Student: The target is ferredoxin from Streptomyces, with this sequence: MHPRTQTSTTLELDALDLPDPAHLTEDQRCGRHCLWCPTPTPLTVENAVDLGERREPEHWFPRCCPTCIRAQARTHGSMCEVCVETPAACETAAALRQLVREHSR

The starting minibinder is: NPAVERARRNLNKPDEATFDTGYDQLAYIIEQSKDEEVKEEAREALREAAEEHPELMEEVLANYLYAEDNEDLREIGETLLAIVEARLQ

Backbone model:
Amino acid sequence: MHPRTQTSTTLELDALDLPDPAHLTEDQRCGRHCLWCPTPTPLTVENAVDLGERREPEHWFPRCCPTCIRAQARTHGSMCEVCVETPAACETAAALRQLVREHSR
Amino acid sequence: NPAVERARRNLNKPDEATFDTGYDQLAYIIEQSKDEEVKEEAREALREAAEEHPELMEEVLANYLYAEDNEDLREIGETLLAIVEARLQ
């Protein structure tokens, strides 16, 4: 059993900066394909990372693969000014790290 | 390199969120930089962090390295794991 560390703030999936669903395929909006892979990439129940159901501007179910969630965490840590200046305060980084933890081996 | 040094300072903080951010910042450099000297500085910083903070590094490695497609990240991850295992037995 691997208890989670509670050093970060409450997981806040709304803090994730997601693409405009109007620019995605139906398979991406319904959560069948990875949100960020450059080619159509089907997700399985085992490897899908749930990014949190959204209801605005439309109802959609963003999901991604584990490789992409790790890549997002790395990119955000280097590109976000809060992460550069005060890493412990960044809610987006905390949400990304928690998602990585939940979907690691 | 200033980005490497900022990440190195983060890796010397006991806060898990700050340590993890430092890791991500160096991993980003290893994955994305075209400057091999900067990438090697990033690898050095990660090796130092594994020696000095093996328990924090163990937690990160458990979460980040298994499914990486990037060969440079897999390679440093195996090195870091070996350091951590030696430090923790």

All structures and binding outcomes here are predicted by computation rather than measured in a laboratory.

Is binding diminished in the binder variant with E16D, E31L and Y66E?

Tutor: Yes, predicted binding is greatly diminished. The binder's E31 forms a salt bridge with target R74, whereas leucine only rests against that arginine. D16 loses a faint contact with target R101, E66 settles against target R105, and the binder's E68 loses its salt bridge to target R70. Lost charge pairing probably matters, though no single substitution can be blamed.

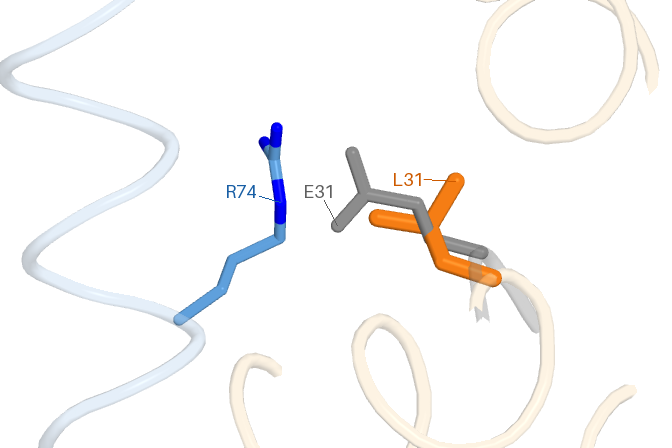
E31L is shown beside target R74, with the old side chain gray, the new one orange and the target's residues blue. The close-ups each come from a single predicted structure, whose polar contacts are dashed; the text follows the consensus of the predictions, so the two can differ.

Student: Does the variant with N10V, Q25S and Y28D lose affinity?

Tutor: Yes, much of the predicted affinity is lost, and no reliable bound arrangement emerges. In the starting binder's second helix, Y28 lies against target R74, T75 and S78, and Q25 hydrogen-bonds to the backbone of target G77. N10 only grazes target P87. Shortening both Q25 and Y28 plausibly removes much of that helix's grip.

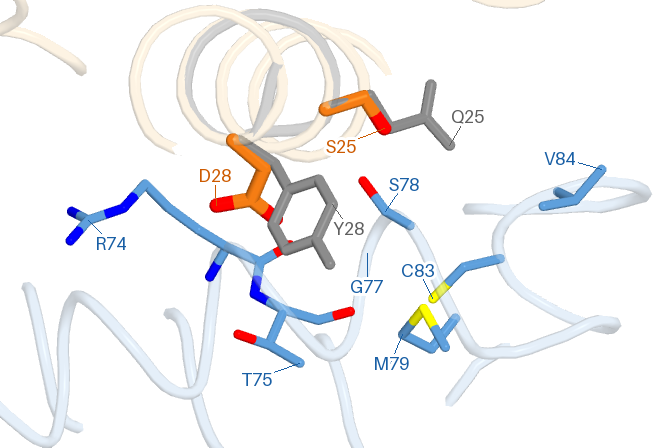
Y28D and Q25S are overlaid on the earlier pose near target R74, T75, G77 and S78.

Student: Would you expect N63L to help the binder engage the target?

Tutor: No, it is expected to hinder engagement. N63, in the binder's fourth helix, touches target R101 and hydrogen-bonds to target S104. Leucine keeps the R101 contact, but its side chain cannot form hydrogen bonds. A new bond from binder D69 to target T67 apparently fails to compensate.

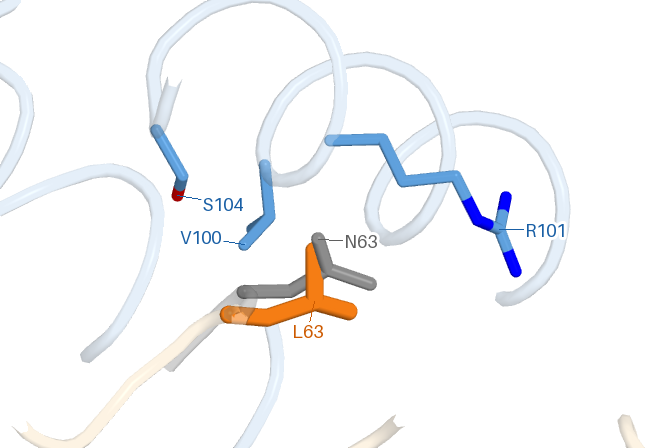
N63L is shown with target V100, R101 and S104.

Student: Is it true that E16T would leave binding unaffected?

Tutor: No, predicted binding drops. E16, in the binder's second helix, only brushes target R101, and threonine makes no lasting contact. Elsewhere, binder E68 loses its bridge to target R70 and binder Q25 its packing against target G77, while binder D69 gains contact with target T67. The glutamate may supply useful attraction to R101 even without a close fit.

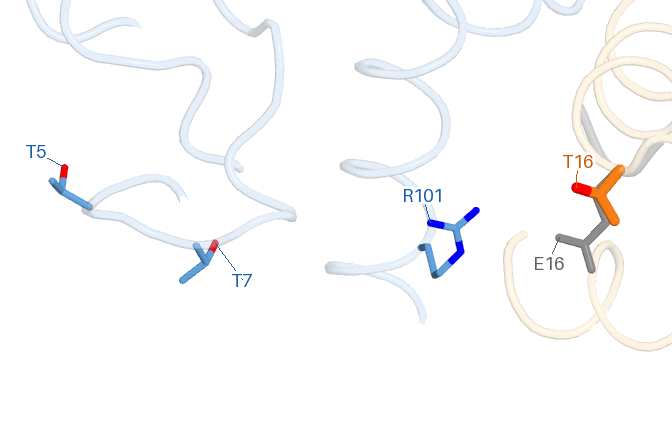
E16T is shown with target T5, T7 and R101.

Student: So if I introduce E16D, Y28A and E68V, does binding go down?

Tutor: Yes, it drops steeply in the prediction, leaving no trustworthy complex. Alanine removes the ring that lies against target R74, T75 and S78. Valine cannot replace the salt bridges from the binder's loop residue E68 to target R70 and R74, and aspartate shortens the reach toward target R101. Any of these could contribute.

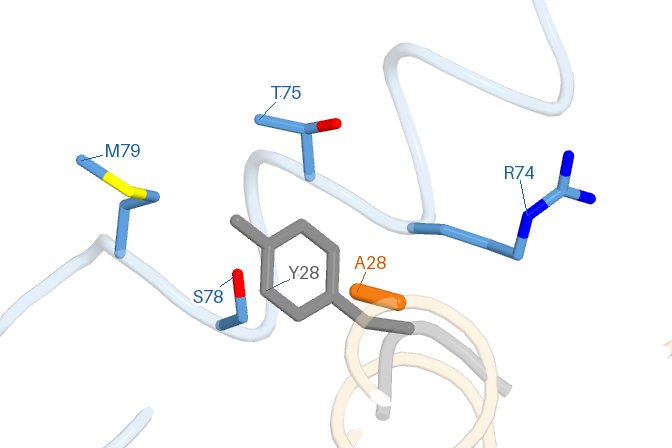
Y28A is shown with target R74, T75, S78 and M79.

Student: Is binding diminished with A62D, N63E and I76L?

Tutor: Yes, computed binding is diminished. E63 gives up the asparagine's hydrogen bond to target S104 and merely skims target R97, V100, R101 and S104. Binder position 62 remains marginal, and position 76 makes no steady contact either way. Placing acids near the target's arginines does not by itself create salt bridges.

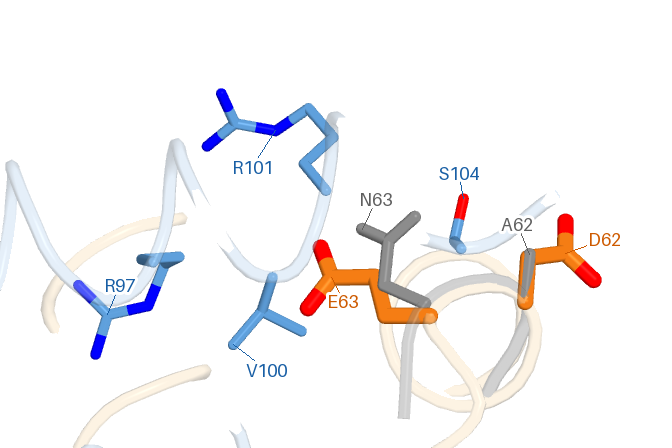
N63E and A62D are shown with target R97, V100, R101 and S104.

Student: Does the Y28F variant lose affinity?

Tutor: No, predicted affinity is roughly preserved. Phenylalanine meets target R74, T75 and S78 just as tyrosine does, suggesting that the ring does the work and the hydroxyl is dispensable. With no clear gain, the starting design remains the running best.

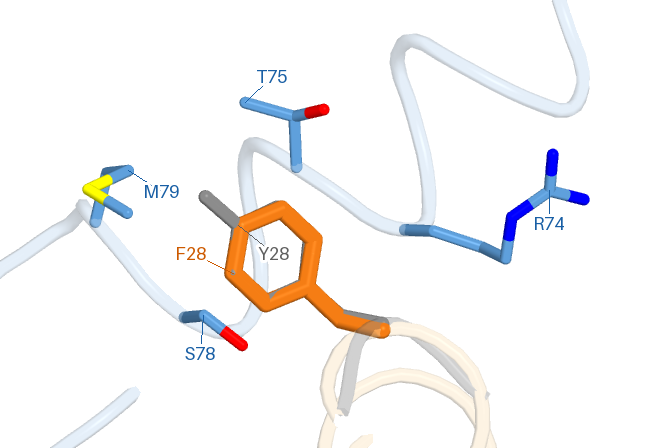
Y28F is shown with target R74, T75, S78 and M79.

Student: Would you expect R6I, Y28H and A62Y to help engagement?

Tutor: No, they are expected to hinder it severely. Histidine keeps contact with target R74 and S78 but loses T75. I6 touches target V84 as the arginine does, and Y62 stays peripheral. Binder T18 also leaves target P87, and binder D20 and E68 lose their respective bridges to target R97 and R70. The smaller, more polar ring may fit poorly, though its effect is not isolated.

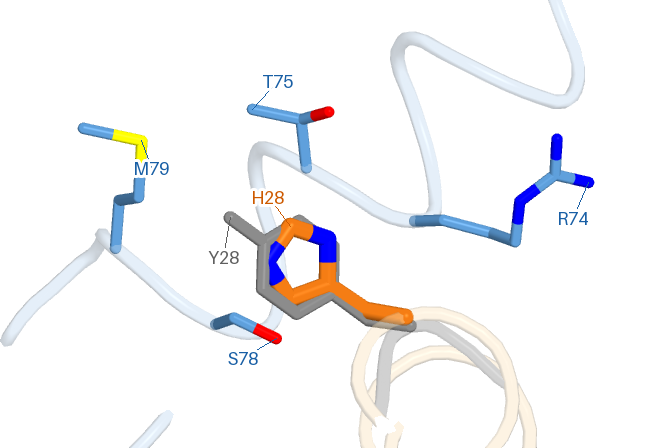
Y28H is shown with target R74, T75, S78 and M79.

Student: Is it true that Y28S, Y66I and E68K would leave binding unaffected?

Tutor: No, modelled binding falls sharply, and the binder cannot be placed with confidence. Serine strips away the ring at position 28, while lysine puts a positive charge where E68 pairs with target R70 and R74. Lost packing and repulsion are both plausible causes. The binder's Y66 only grazes target R105 in the running best, so its part is unclear.

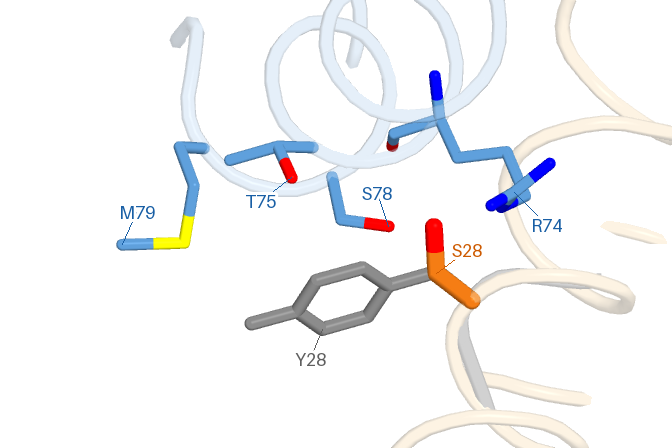
Y28S is overlaid on the earlier pose near target R74, T75, S78 and M79.

Student: So if I introduce E16M, Y28W and Y66I, does binding go down?

Tutor: Yes, predicted binding drops a long way, with no dependable pose to inspect. Tryptophan is aromatic but may be too bulky for the site by target R74, T75 and S78. That remains tentative, because methionine also removes the negative charge near target R101, and isoleucine replaces a ring in the binder's loop.

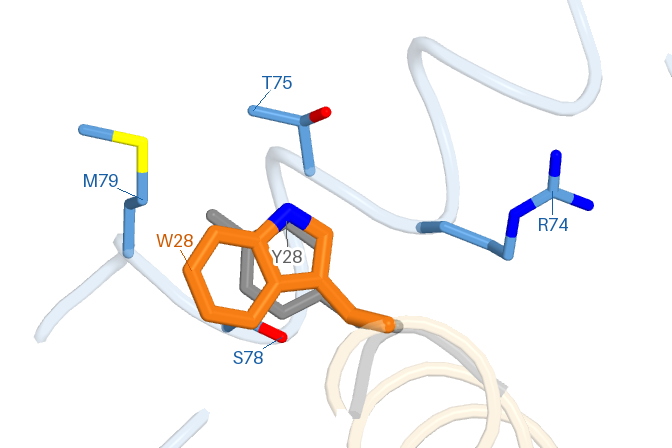
Y28W is shown with target R74, T75, S78 and M79.

Student: Is binding diminished in the variant with N12Q, D24L and L56Q?

Tutor: No, predicted binding is enhanced, and all three substitutions enter the running best. Only position 24, in the binder's second helix, steadily touches the target, meeting its A73 and R74 before and after. Leucine plausibly suits the alanine's methyl group and the arginine's hydrocarbon stem better than aspartate, though the glutamines may contribute. The gain comes despite lost packing by binder T18 and Q25 and a lost bridge from binder D20 to target R97.

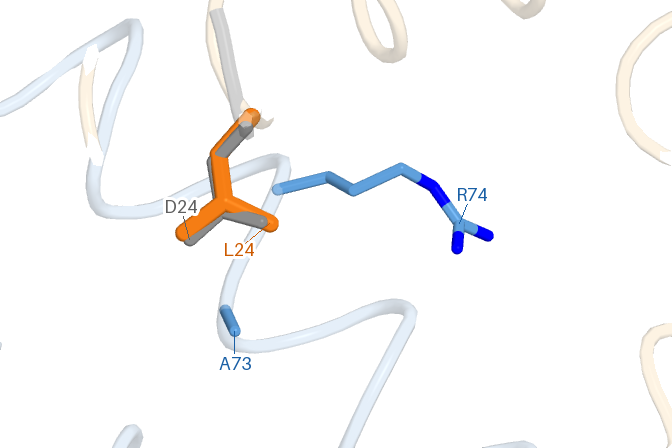
D24L is shown with target A73 and R74.

Student: Does that design lose affinity when N10W is added?

Tutor: No, computed affinity stays about the same. Where asparagine in the binder's first helix just brushes target P87, tryptophan lies against target E85 and P87. Binder L24 and N63 also pick up target R97 and R101, respectively. The extra contact brings no clear benefit, so the running best keeps N10.

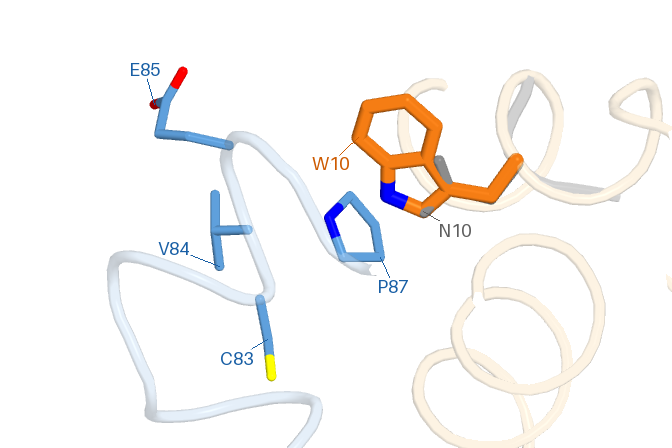
N10W is shown with target C83, V84, E85 and P87.

Student: Would you expect E31Y to help engagement?

Tutor: No, it is predicted to hinder engagement badly, leaving no convincing bound structure. This substitution alone removes the carboxylate in the binder's second helix that pairs with target R74. That suggests the salt bridge is important, although tyrosine's bulk may also interfere. The earlier variant containing E31L fits the same reading.

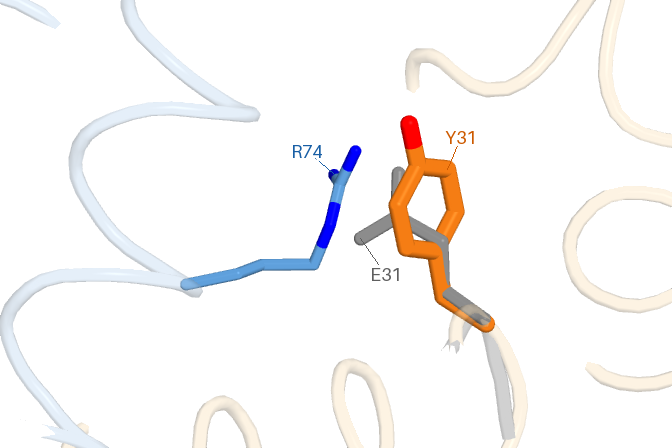
E31Y is overlaid on the earlier pose beside target R74.

Student: Is it true that L24S, A27R and L73F would leave binding unaffected?

Tutor: No, predicted binding falls heavily, and the binder's placement becomes uncertain. In the running best, all three binder positions press against target R74. Serine removes nonpolar surface, arginine brings bulk and a like charge, and phenylalanine needs more room in the fifth helix. Together they probably spoil the fit around R74.

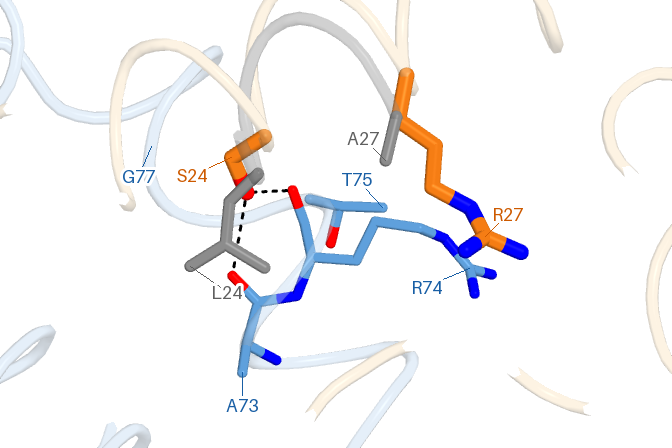
L24S and A27R are shown with target A73, R74, T75 and G77.

Student: So if I introduce S33D, does binding go down?

Tutor: No, predicted binding goes up, and S33D joins the running best. Neither side chain at this binder loop position makes steady contact with the target. Elsewhere, binder Q25 regains its packing against target G77. Target R70 gains a hydrogen bond with the backbone of binder N63 and trades contact with binder Y64 for Y66. The effect seems indirect, and the contacts do not reveal how it arises.

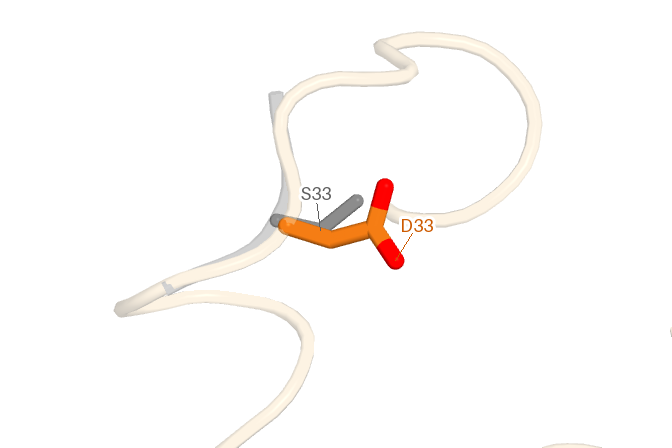
S33D is shown with no target residue close enough to draw.

Student: Is binding diminished in the A67D variant?

Tutor: Yes, modelled binding is diminished. The binder's loop residue A67 nestles against target P66, and its backbone hydrogen-bonds to target T67. Aspartate only skims target T67 and R70. Binder Y66 loses its packing against target R70 and H103, and binder N63 swaps its bond to R70 for one to target S104. A larger, charged side chain seems to unseat the loop, despite an added bridge from binder D20 to target R101.

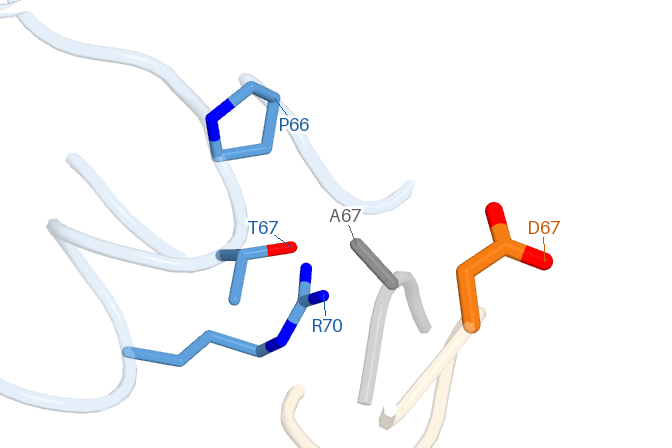
A67D is shown with target P66, T67 and R70.

Student: Does the variant with N10S, E16K and L24Y lose affinity?

Tutor: Yes, the predicted loss is large, and no credible complex emerges. In the running best, E16 now forms a salt bridge with target R101, which lysine would probably repel. Tyrosine may also crowd target A73 and R74 where leucine fits. N10 has little contact to lose, but the three effects cannot be separated.

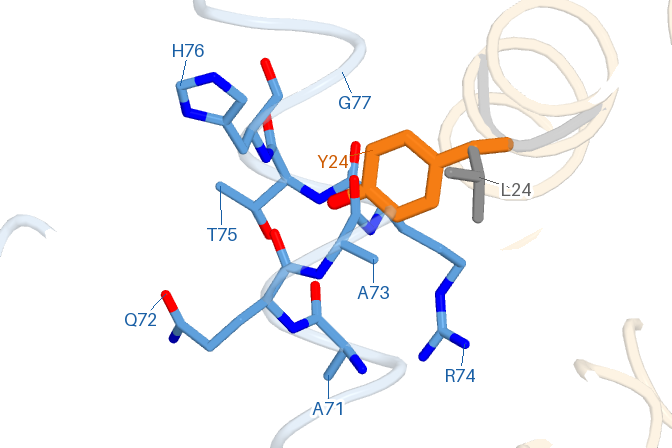
L24Y is overlaid on the earlier pose near target A73, R74 and their neighbours.

Student: Which design is best overall?

Tutor: The one carrying N12Q, D24L, S33D and L56Q, which is predicted to bind far better than the start and has a confidently modelled interface. Its sequence is: NPAVERARRNLQKPDEATFDTGYLQLAYIIEQDKDEEVKEEAREALREAAEEHPEQMEEVLANYLYAEDNEDLREIGETLLAIVEARLQ

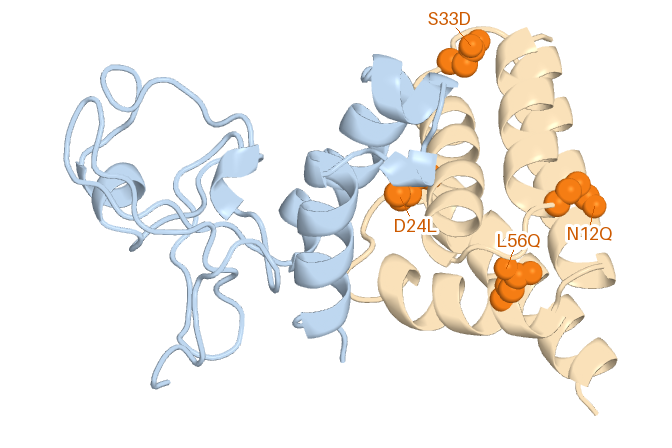
The whole final complex shows the target in pale blue, the binder in pale orange and the side chains that differ from the start as orange spheres.

Student: What does this target want from a binder?

Tutor: The predictions favor surrounding target R74 with both packing and negative charge. Binder L24, A27, Y28 and L73 supply the packing, while E31 and E68 form salt bridges. Tyrosine or phenylalanine suits position 28, and a medium-sized nonpolar side chain appears to suit 24. They also favor glutamate at binder position 16, facing target R101, and asparagine at 63. In the binder's loop, a small alanine at 67 fits against target P66, while Y66 reaches target P66, R70 and H103 through R105.

They argue against removing the acids at binder positions 16 and 31, or putting leucine at 63 or aspartate at 67. Other replacements at 28, changes to L24, loss of the acid at 68 and added bulk or positive charge around target R74 also look unfavorable, though that evidence comes only from combined substitutions.